# Nanobody mutations against an alphaproteobacterial GIY-YIG protein

The target is a GIY-YIG domain-containing protein from Alphaproteobacteria.

Target sequence: MREGAKGGWVYIMADRYRGTIYVGVTADIVARVDHHKRGIGSDFCARYGLGRLVWMEFGEDIRACIEQEKRLKRWRRAWKFDLIERDNPLWRDISETAV

Starting nanobody, numbered sequentially rather than by an antibody scheme: EVQLVESGGGLVQPGGSLRLSCAASGFTIRHYTMYWVRQAPGKGLEWVSEISNILNVKKYPQSVRGRFTISRDNAKNTLYLQMNSLRPEDTAVYYCAKRTGFIPFYDDPLDGLVRGQGTLVTVSS

Predicted complex (target, then binder):
Amino acid sequence: MREGAKGGWVYIMADRYRGTIYVGVTADIVARVDHHKRGIGSDFCARYGLGRLVWMEFGEDIRACIEQEKRLKRWRRAWKFDLIERDNPLWRDISETAV
Amino acid sequence: EVQLVESGGGLVQPGGSLRLSCAASGFTIRHYTMYWVRQAPGKGLEWVSEISNILNVKKYPQSVRGRFTISRDNAKNTLYLQMNSLRPEDTAVYYCAKRTGFIPFYDDPLDGLVRGQGTLVTVSS
Repeated sequence: MREGAKGGWVYIMADRYRGTIYVGVTADIVARVDHHKRGIGSDFCARYGLGRLVWMEFGEDIRACIEQEKRLKRWRRAWKFDLIERDNPLWRDISETAV
Repeated sequence: EVQLVESGGGLVQPGGSLRLSCAASGFTIRHYTMYWVRQAPGKGLEWVSEISNILNVKKYPQSVRGRFTISRDNAKNTLYLQMNSLRPEDTAVYYCAKRTGFIPFYDDPLDGLVRGQGTLVTVSS
């Protein structure tokens, strides 16, 4: 069963350093981030200008990624900031490394 | 099937250098934070290095900082550890590793790792 499962990405978009954040999940991080940057990825991201990809993690099973996204959405804001800053302390846009 | 195959270990004198390699298959190394861990005779696992999937951030414990360098070649799907200024206390079996699940809120680098068979490094006169 799991041999054919498709992977995915759990990710976080932001507008600026320690700003407004959006947690998402996708099977195609490159396309999804491009949609966010164009303002067609989500109403929330378009409304608040969340065009910076600041964190992402690959999962081998998209269903597990969806569950992780749900867990992250329940995390305190400060805990999400710690997660981002573990490897991206300046909240740089990492979309170039997503390819 | 996920496989990690370490190589490059051997016998070396104190002050010497070795470069370890880890050939990965069954997954794309670029997507994961990758680790080196080691186990000295009669001791538990010790975290030695990591390189993040985000921005290739490299981290080391104080015991090896300045002497060891982690790197990877995504095109070859291979992880490396350059070890310089080797000391007898670096004698251990060295393993490369990745996580089986998502990184937890608190960071325990030894929990949830899949690793290879290891390569023995012996540092002695």

All structures here are predicted, and the binding outcomes are computed from them, not measured.

## CDR2 and the Phe102 site

Mutant 1 combines Leu55→Tyr, Val57→Thr and Phe102→Leu in the binder. Leu55 rests on target Asn88 and Ile94, Val57 on target Asp87, and Phe102 among target Val10, Glu57, Gly59, Ala64, Cys65 and Gln68. With these mutations, predicted affinity falls sharply from that of the parent sequence, meaning the best design so far. No reliable binding mode emerges, so contacts cannot assign blame.

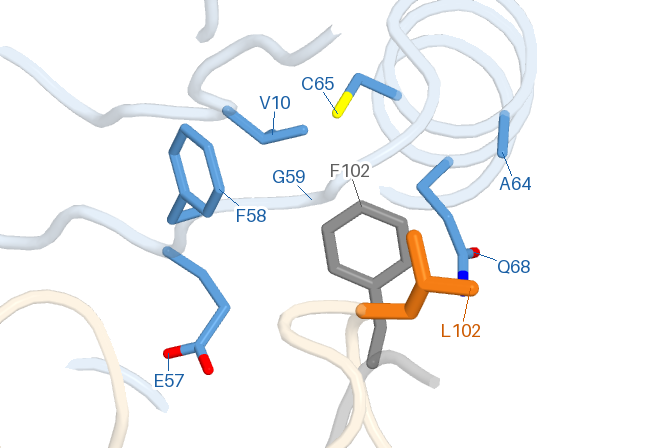
Phe102→Leu, with the old side chain gray, the new one orange, and target residues including Val10, Cys65 and Gln68 blue. Throughout, dashed lines are the polar contacts of just the one model drawn; only those that persist from model to model count as bonds in the text.

Mutant 2 pairs Asn53→Arg with Val57→Thr. Asn53 hydrogen-bonds to the backbone of target Met56, while Val57 touches target Asp87. The modelled interface binds about as well as before, and the parent sequence stays. Arg53 keeps the hydrogen bond and adds a salt bridge to target Asp87, while Thr57 loses contact. Gain and loss may cancel.

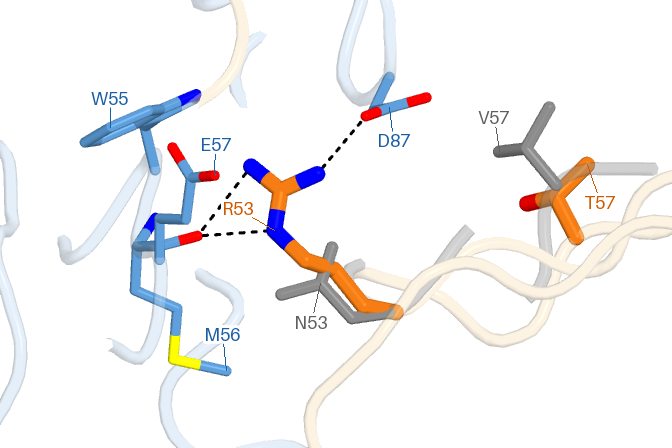
Asn53→Arg and Val57→Thr with target Met56, Glu57 and Asp87.

Mutant 3 carries Asn53→Asp and Phe102→Tyr, altering the partner of target Met56 and the ring against target Val10. The affinity prediction is a steep decline. The binder cannot be placed reliably. An acid near target Glu57 or a hydroxyl in a snug site could each be responsible.

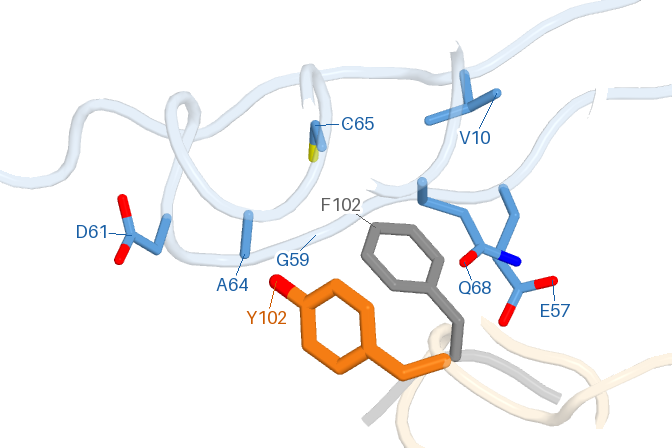
Phe102→Tyr with target Val10, Ala64 and Cys65.

Mutant 4 makes Tyr32→Gly, Lys59→Glu and Gly101→Lys. Tyr32 lies against target Phe58 and hydrogen-bonds to target Glu60. Lys59 bonds to the backbone of target Arg86 and pairs with target Asp87, while Gly101 grazes target Glu57. Introducing these is expected to lower binding greatly. No trustworthy complex results, plausibly because a ring is lost and an attraction becomes a repulsion.

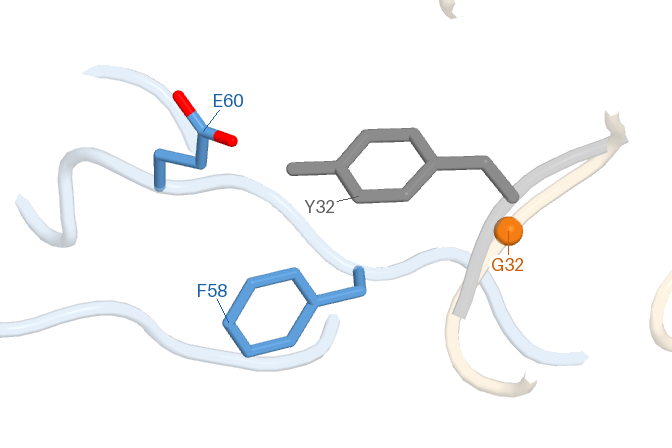
Tyr32→Gly with target Phe58 and Glu60.

## CDR3 and the target surface from Trp75 to Asp87

Mutant 5 has Phe105→Leu and Asp107→Gly. Phe105 sits on target Trp75 and Trp79, and Asp107 has no consistent partner. With this pair, predicted affinity rises, and both mutations enter the parent sequence. Leu105 keeps both tryptophans and reaches target Asp82 and Leu83, while binder Glu50 gains a salt bridge to target Arg86. The branched side chain may fit better, though Gly107, still out of contact, could help by freeing the loop.

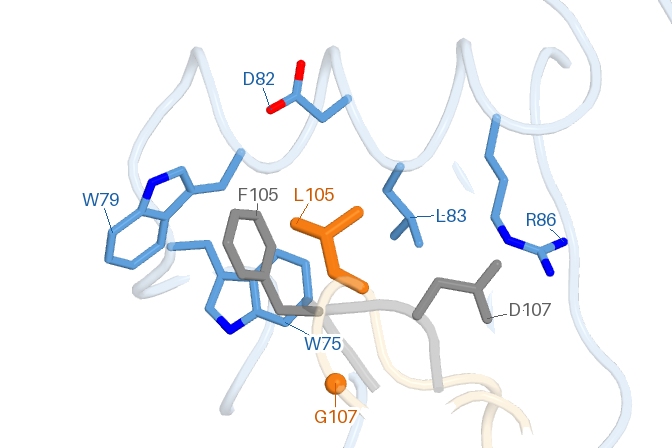
Phe105→Leu and Asp107→Gly with target Trp75, Trp79, Asp82 and Leu83.

Mutant 6 combines Ser52→Arg, Ile54→Tyr and Leu105→Glu. Ser52 touches target Asp87, Ile54 target Trp55 and Ile94, and Leu105 the tryptophan patch. This variant is predicted to bind far worse. Arg52 pairs with target Asp87 but approaches the positive target Arg86, Tyr54 shifts to target Met56 and Thr97, and Glu105 retains only target Trp75. A carboxylate probably suits that greasy patch poorly.

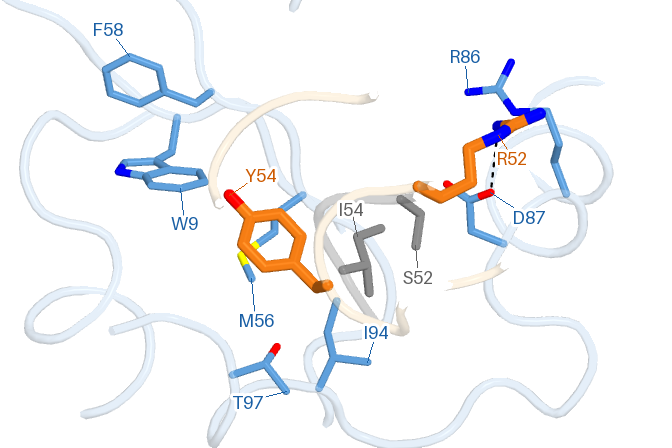
Ile54→Tyr and Ser52→Arg with target Met56, Arg86, Asp87 and Thr97.

Mutant 7 carries Phe102→Leu, Leu105→Phe and Tyr106→Pro. The first two positions occupy the target's Val10 site and tryptophan patch, and Tyr106 hydrogen-bonds to target Asp82. The computed verdict is a decline from the parent sequence. Leu102 misses target Val10 and Gly59, Phe105 misses target Trp79 and Asp82, and proline forfeits the hydrogen bond. New backbone bonds to target Gln68 and Arg71 apparently cannot compensate.

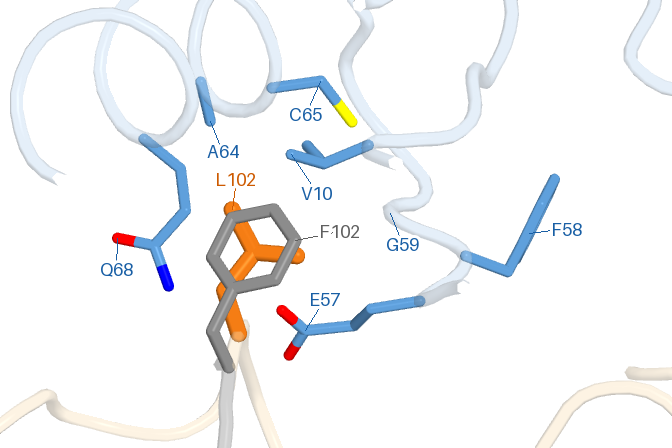
Phe102→Leu with target Val10, Gly59 and Gln68.

## The target's acids and the Ile94 patch

Mutant 8 makes Tyr32→Arg and Lys59→Asp, replacing partners of target Glu60 and Asp87, respectively. Introducing them lowers predicted binding. Arg32 stays on target Phe58 and forms a salt bridge with target Glu60, but Asp59 disengages. The charge reversal looks the likelier cost, although it is not tested alone.

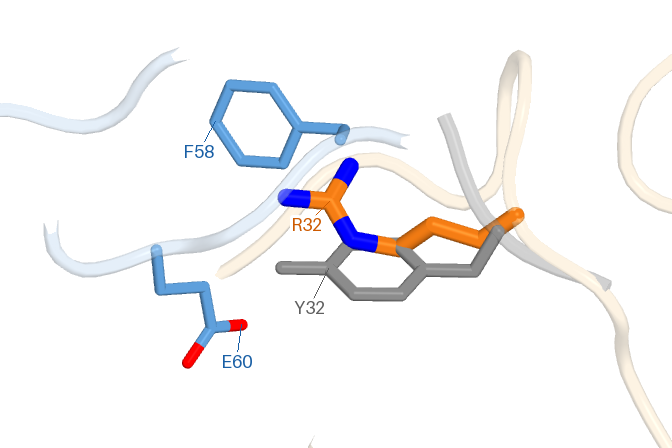
Tyr32→Arg with target Phe58 and Glu60.

Mutant 9 pairs Leu55→Tyr, at target Asn88 and Ile94, with Phe102→Lys, at the target's Val10 site. With both, modelled affinity drops steeply. There is no dependable complex to inspect, but burying a charge where a phenyl ring sat is probably expensive.

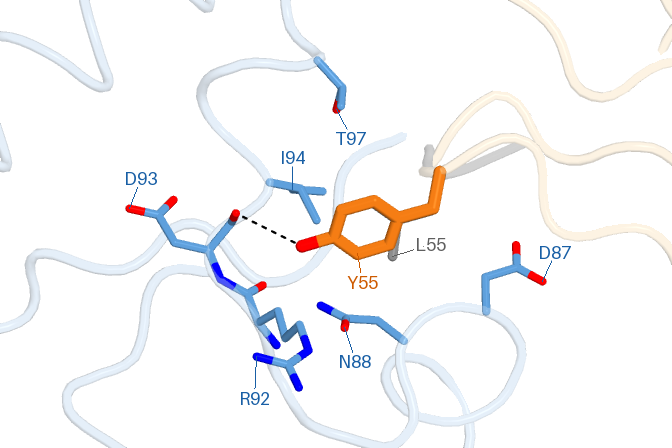
Leu55→Tyr with target Asn88, Arg92 and Ile94.

Mutant 10 has Leu55→Ala and Lys59→Ser. Leu55 covers target Asn88 and Ile94, and Lys59 holds target Arg86 and Asp87. The resulting interface is predicted to bind much worse. Ala55 only brushes target Thr97, and Ser59 finds no lasting partner. Both seem too short to reach the original contacts.

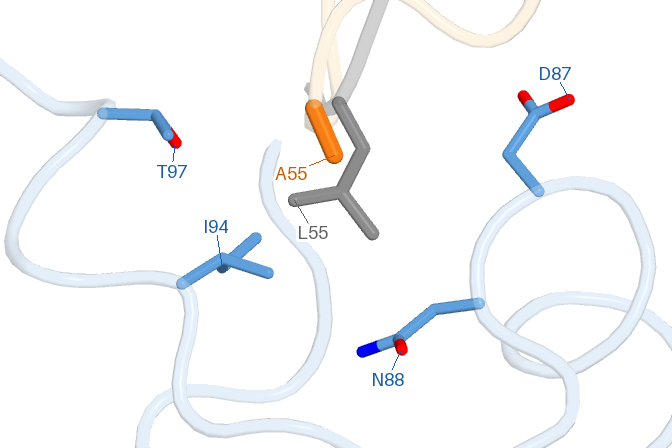
Leu55→Ala with target Asn88, Ile94 and Thr97.

## The CDR3 aromatics

Mutant 11 combines Phe102→Tyr, at the target's Val10 site, with Tyr106→Arg, at the hydrogen bond to target Asp82. The prediction is a large decline in affinity. Tyr102 keeps target Ala64, Cys65 and Gln68 but loses Val10, Glu57 and Gly59. Arg106 leans on target Trp79 without the old bond. The strand side of the Val10 site may have no room for a hydroxyl.

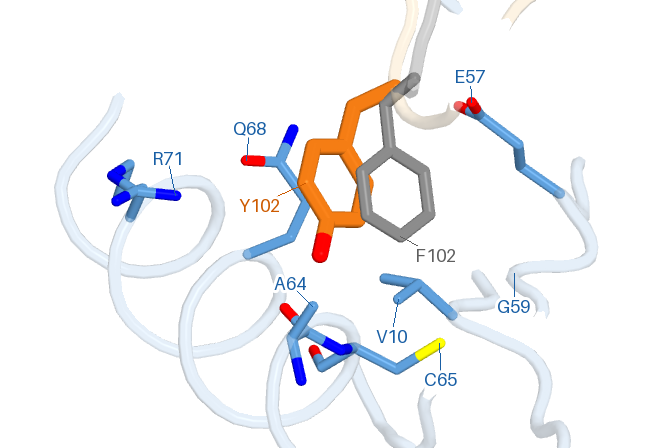
Phe102→Tyr with target Val10, Glu57, Ala64 and Gln68.

Mutant 12 changes the same two contacts through Phe102→Ile and Tyr106→Pro. Introducing these is expected to weaken binding. Ile102 keeps most of the ring's neighbours but not target Ala64, Pro106 is unengaged, and binder Ile103 loses its backbone bond to target Glu57. Either mutation could be unseating the loop.

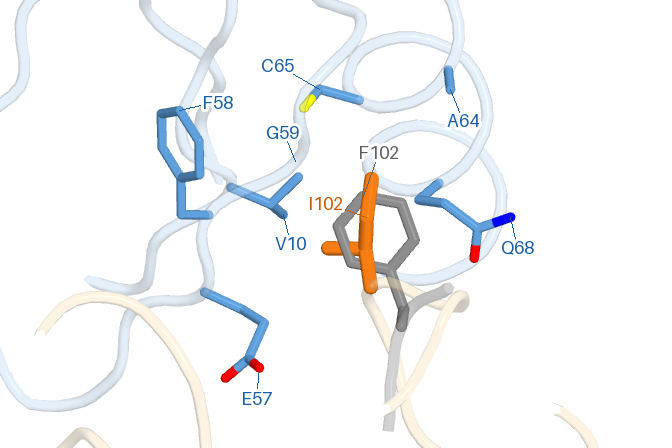
Phe102→Ile with target Val10, Glu57 and Ala64.

Mutant 13 carries Lys98→Asn, Phe102→Tyr and Leu105→Trp. Lys98 forms a salt bridge with target Glu60, and the others fill the target's Val10 site and tryptophan patch. With this set, computed affinity falls a long way. The binder's placement is uncertain, so lost charge pairing and overcrowding are only guesses.

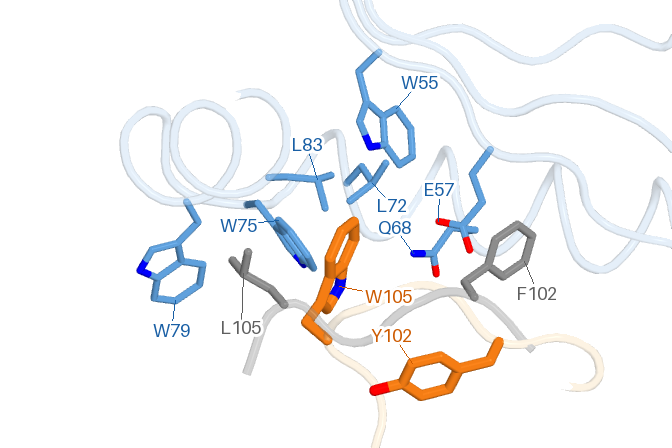
Leu105→Trp and Phe102→Tyr overlaid on the parent's pose, with target Gln68, Trp75, Trp79 and Leu83.

## CDR1, CDR2 and the target's C-terminal end

Mutant 14 makes Tyr35→Thr and Leu55→Phe. Tyr35 has no regular target contact, while Leu55 meets target Asn88 and Ile94. This variant is modelled to bind worse. Phe55 keeps both neighbours and adds target Arg92, though binder Glu50 loses its salt bridge to target Arg86. The contacts do not clearly explain the decline.

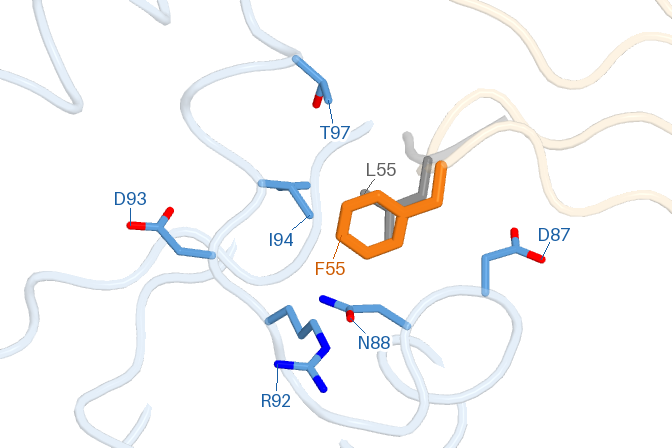
Leu55→Phe with target Asn88, Arg92 and Ile94.

Mutant 15 combines Arg30→Asn, Tyr35→Ala and Ile54→Gly. Arg30 bonds to the backbone of target Thr97 and Val99, Tyr35 is unengaged, and Ile54 rests on target Trp55 and Ile94. Predicted affinity ends up far below that of the parent sequence. Asn30 and Gly54 merely skim the target, and binder Leu55 slips off target Asn88. Shortening these side chains probably removes too much contact surface.

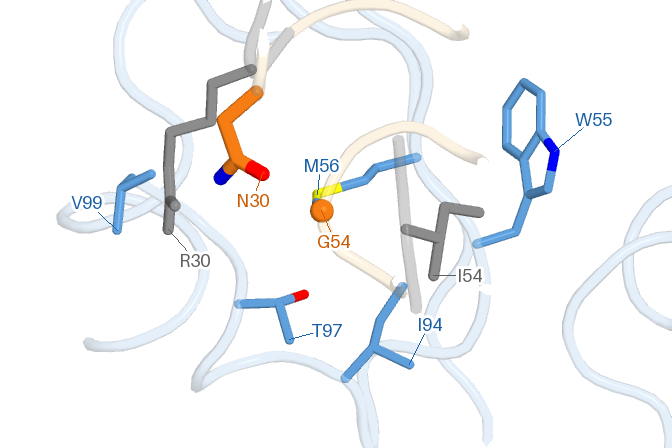
Ile54→Gly and Arg30→Asn with target Trp55, Ile94, Thr97 and Val99.

Mutant 16 has Ile29→Phe and Pro109→Ile, at positions without persistent target contacts. Introducing them raises predicted binding, and both join the parent sequence. Phe29 stays off the target and Ile109 just grazes target Arg86, but binder Tyr106 now nestles against target Trp79 and Asp82. The benefit may be indirect, through loop shape.

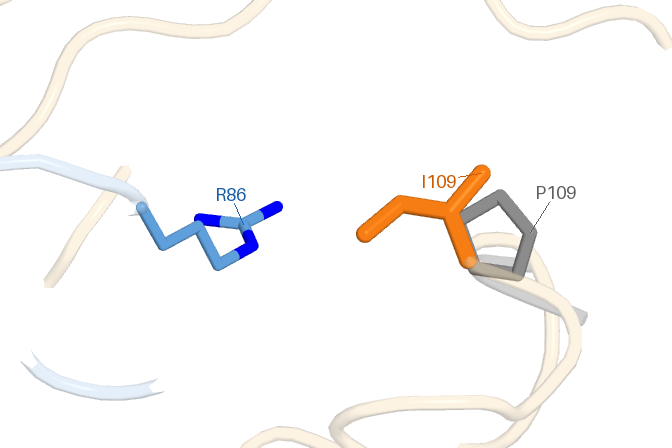
Pro109→Ile with target Arg86.

Mutant 17 carries Arg30→Leu, Tyr32→Phe and Ile103→Leu. In the current parent sequence, Arg30 only brushes target Val99, Tyr32 contacts target Phe58 and Glu60, and Ile103 lies against target Glu57 and Arg86. With these mutations, computed affinity rises, and all are kept. Leu30 settles on target Val99, Phe32 keeps its neighbours without the hydrogen bond, and Leu103 retains the backbone bond to target Glu57 and contact with target Arg86. Better nonpolar packing at position 30 is plausible, but no mutation is isolated.

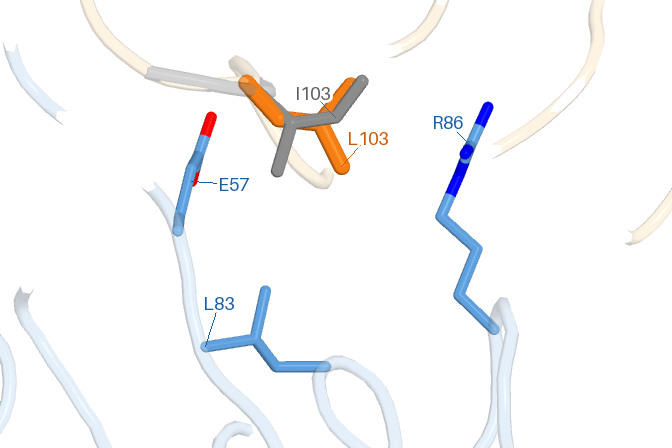
Ile103→Leu with target Glu57, Leu83 and Arg86.

## The whole interface

Mutant 17 is the best design overall, with a confidently modelled interface and far better predicted binding than the start. It carries Ile29→Phe, Arg30→Leu, Tyr32→Phe, Ile103→Leu, Phe105→Leu, Asp107→Gly and Pro109→Ile.

Final sequence: EVQLVESGGGLVQPGGSLRLSCAASGFTFLHFTMYWVRQAPGKGLEWVSEISNILNVKKYPQSVRGRFTISRDNAKNTLYLQMNSLRPEDTAVYYCAKRTGFLPLYGDILDGLVRGQGTLVTVSS

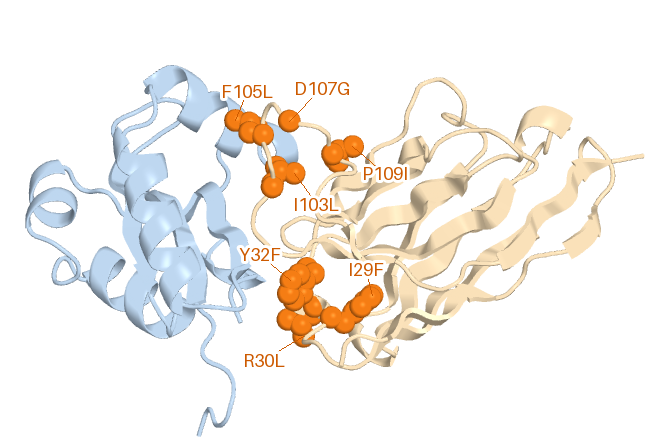
The final complex, with the target pale blue, the binder pale orange and side chains that differ from the start as orange spheres.

In CDR3, the predictions favor Phe102 between target Val10 and the helix bearing Ala64, Cys65 and Gln68, followed by a backbone bond from position 103 to target Glu57. They also favor Leu105 against target Trp75 and Leu83, Tyr106 bonded to target Asp82, and Lys98 paired with target Glu60.

In CDR2, they favor aliphatic Ile54 and Leu55 around target Ile94, with positive Lys59 facing target Asp87. In CDR1, they favor His31 on target Trp9, an aromatic ring at 32 against target Phe58, and leucine at 30 beside target Val99.

They argue against replacing binder Phe102, Leu55 or Lys59, putting an acid at 105, or trimming positions 35 and 54. Every mutant changes several residues at once, so these preferences are inferences from combinations.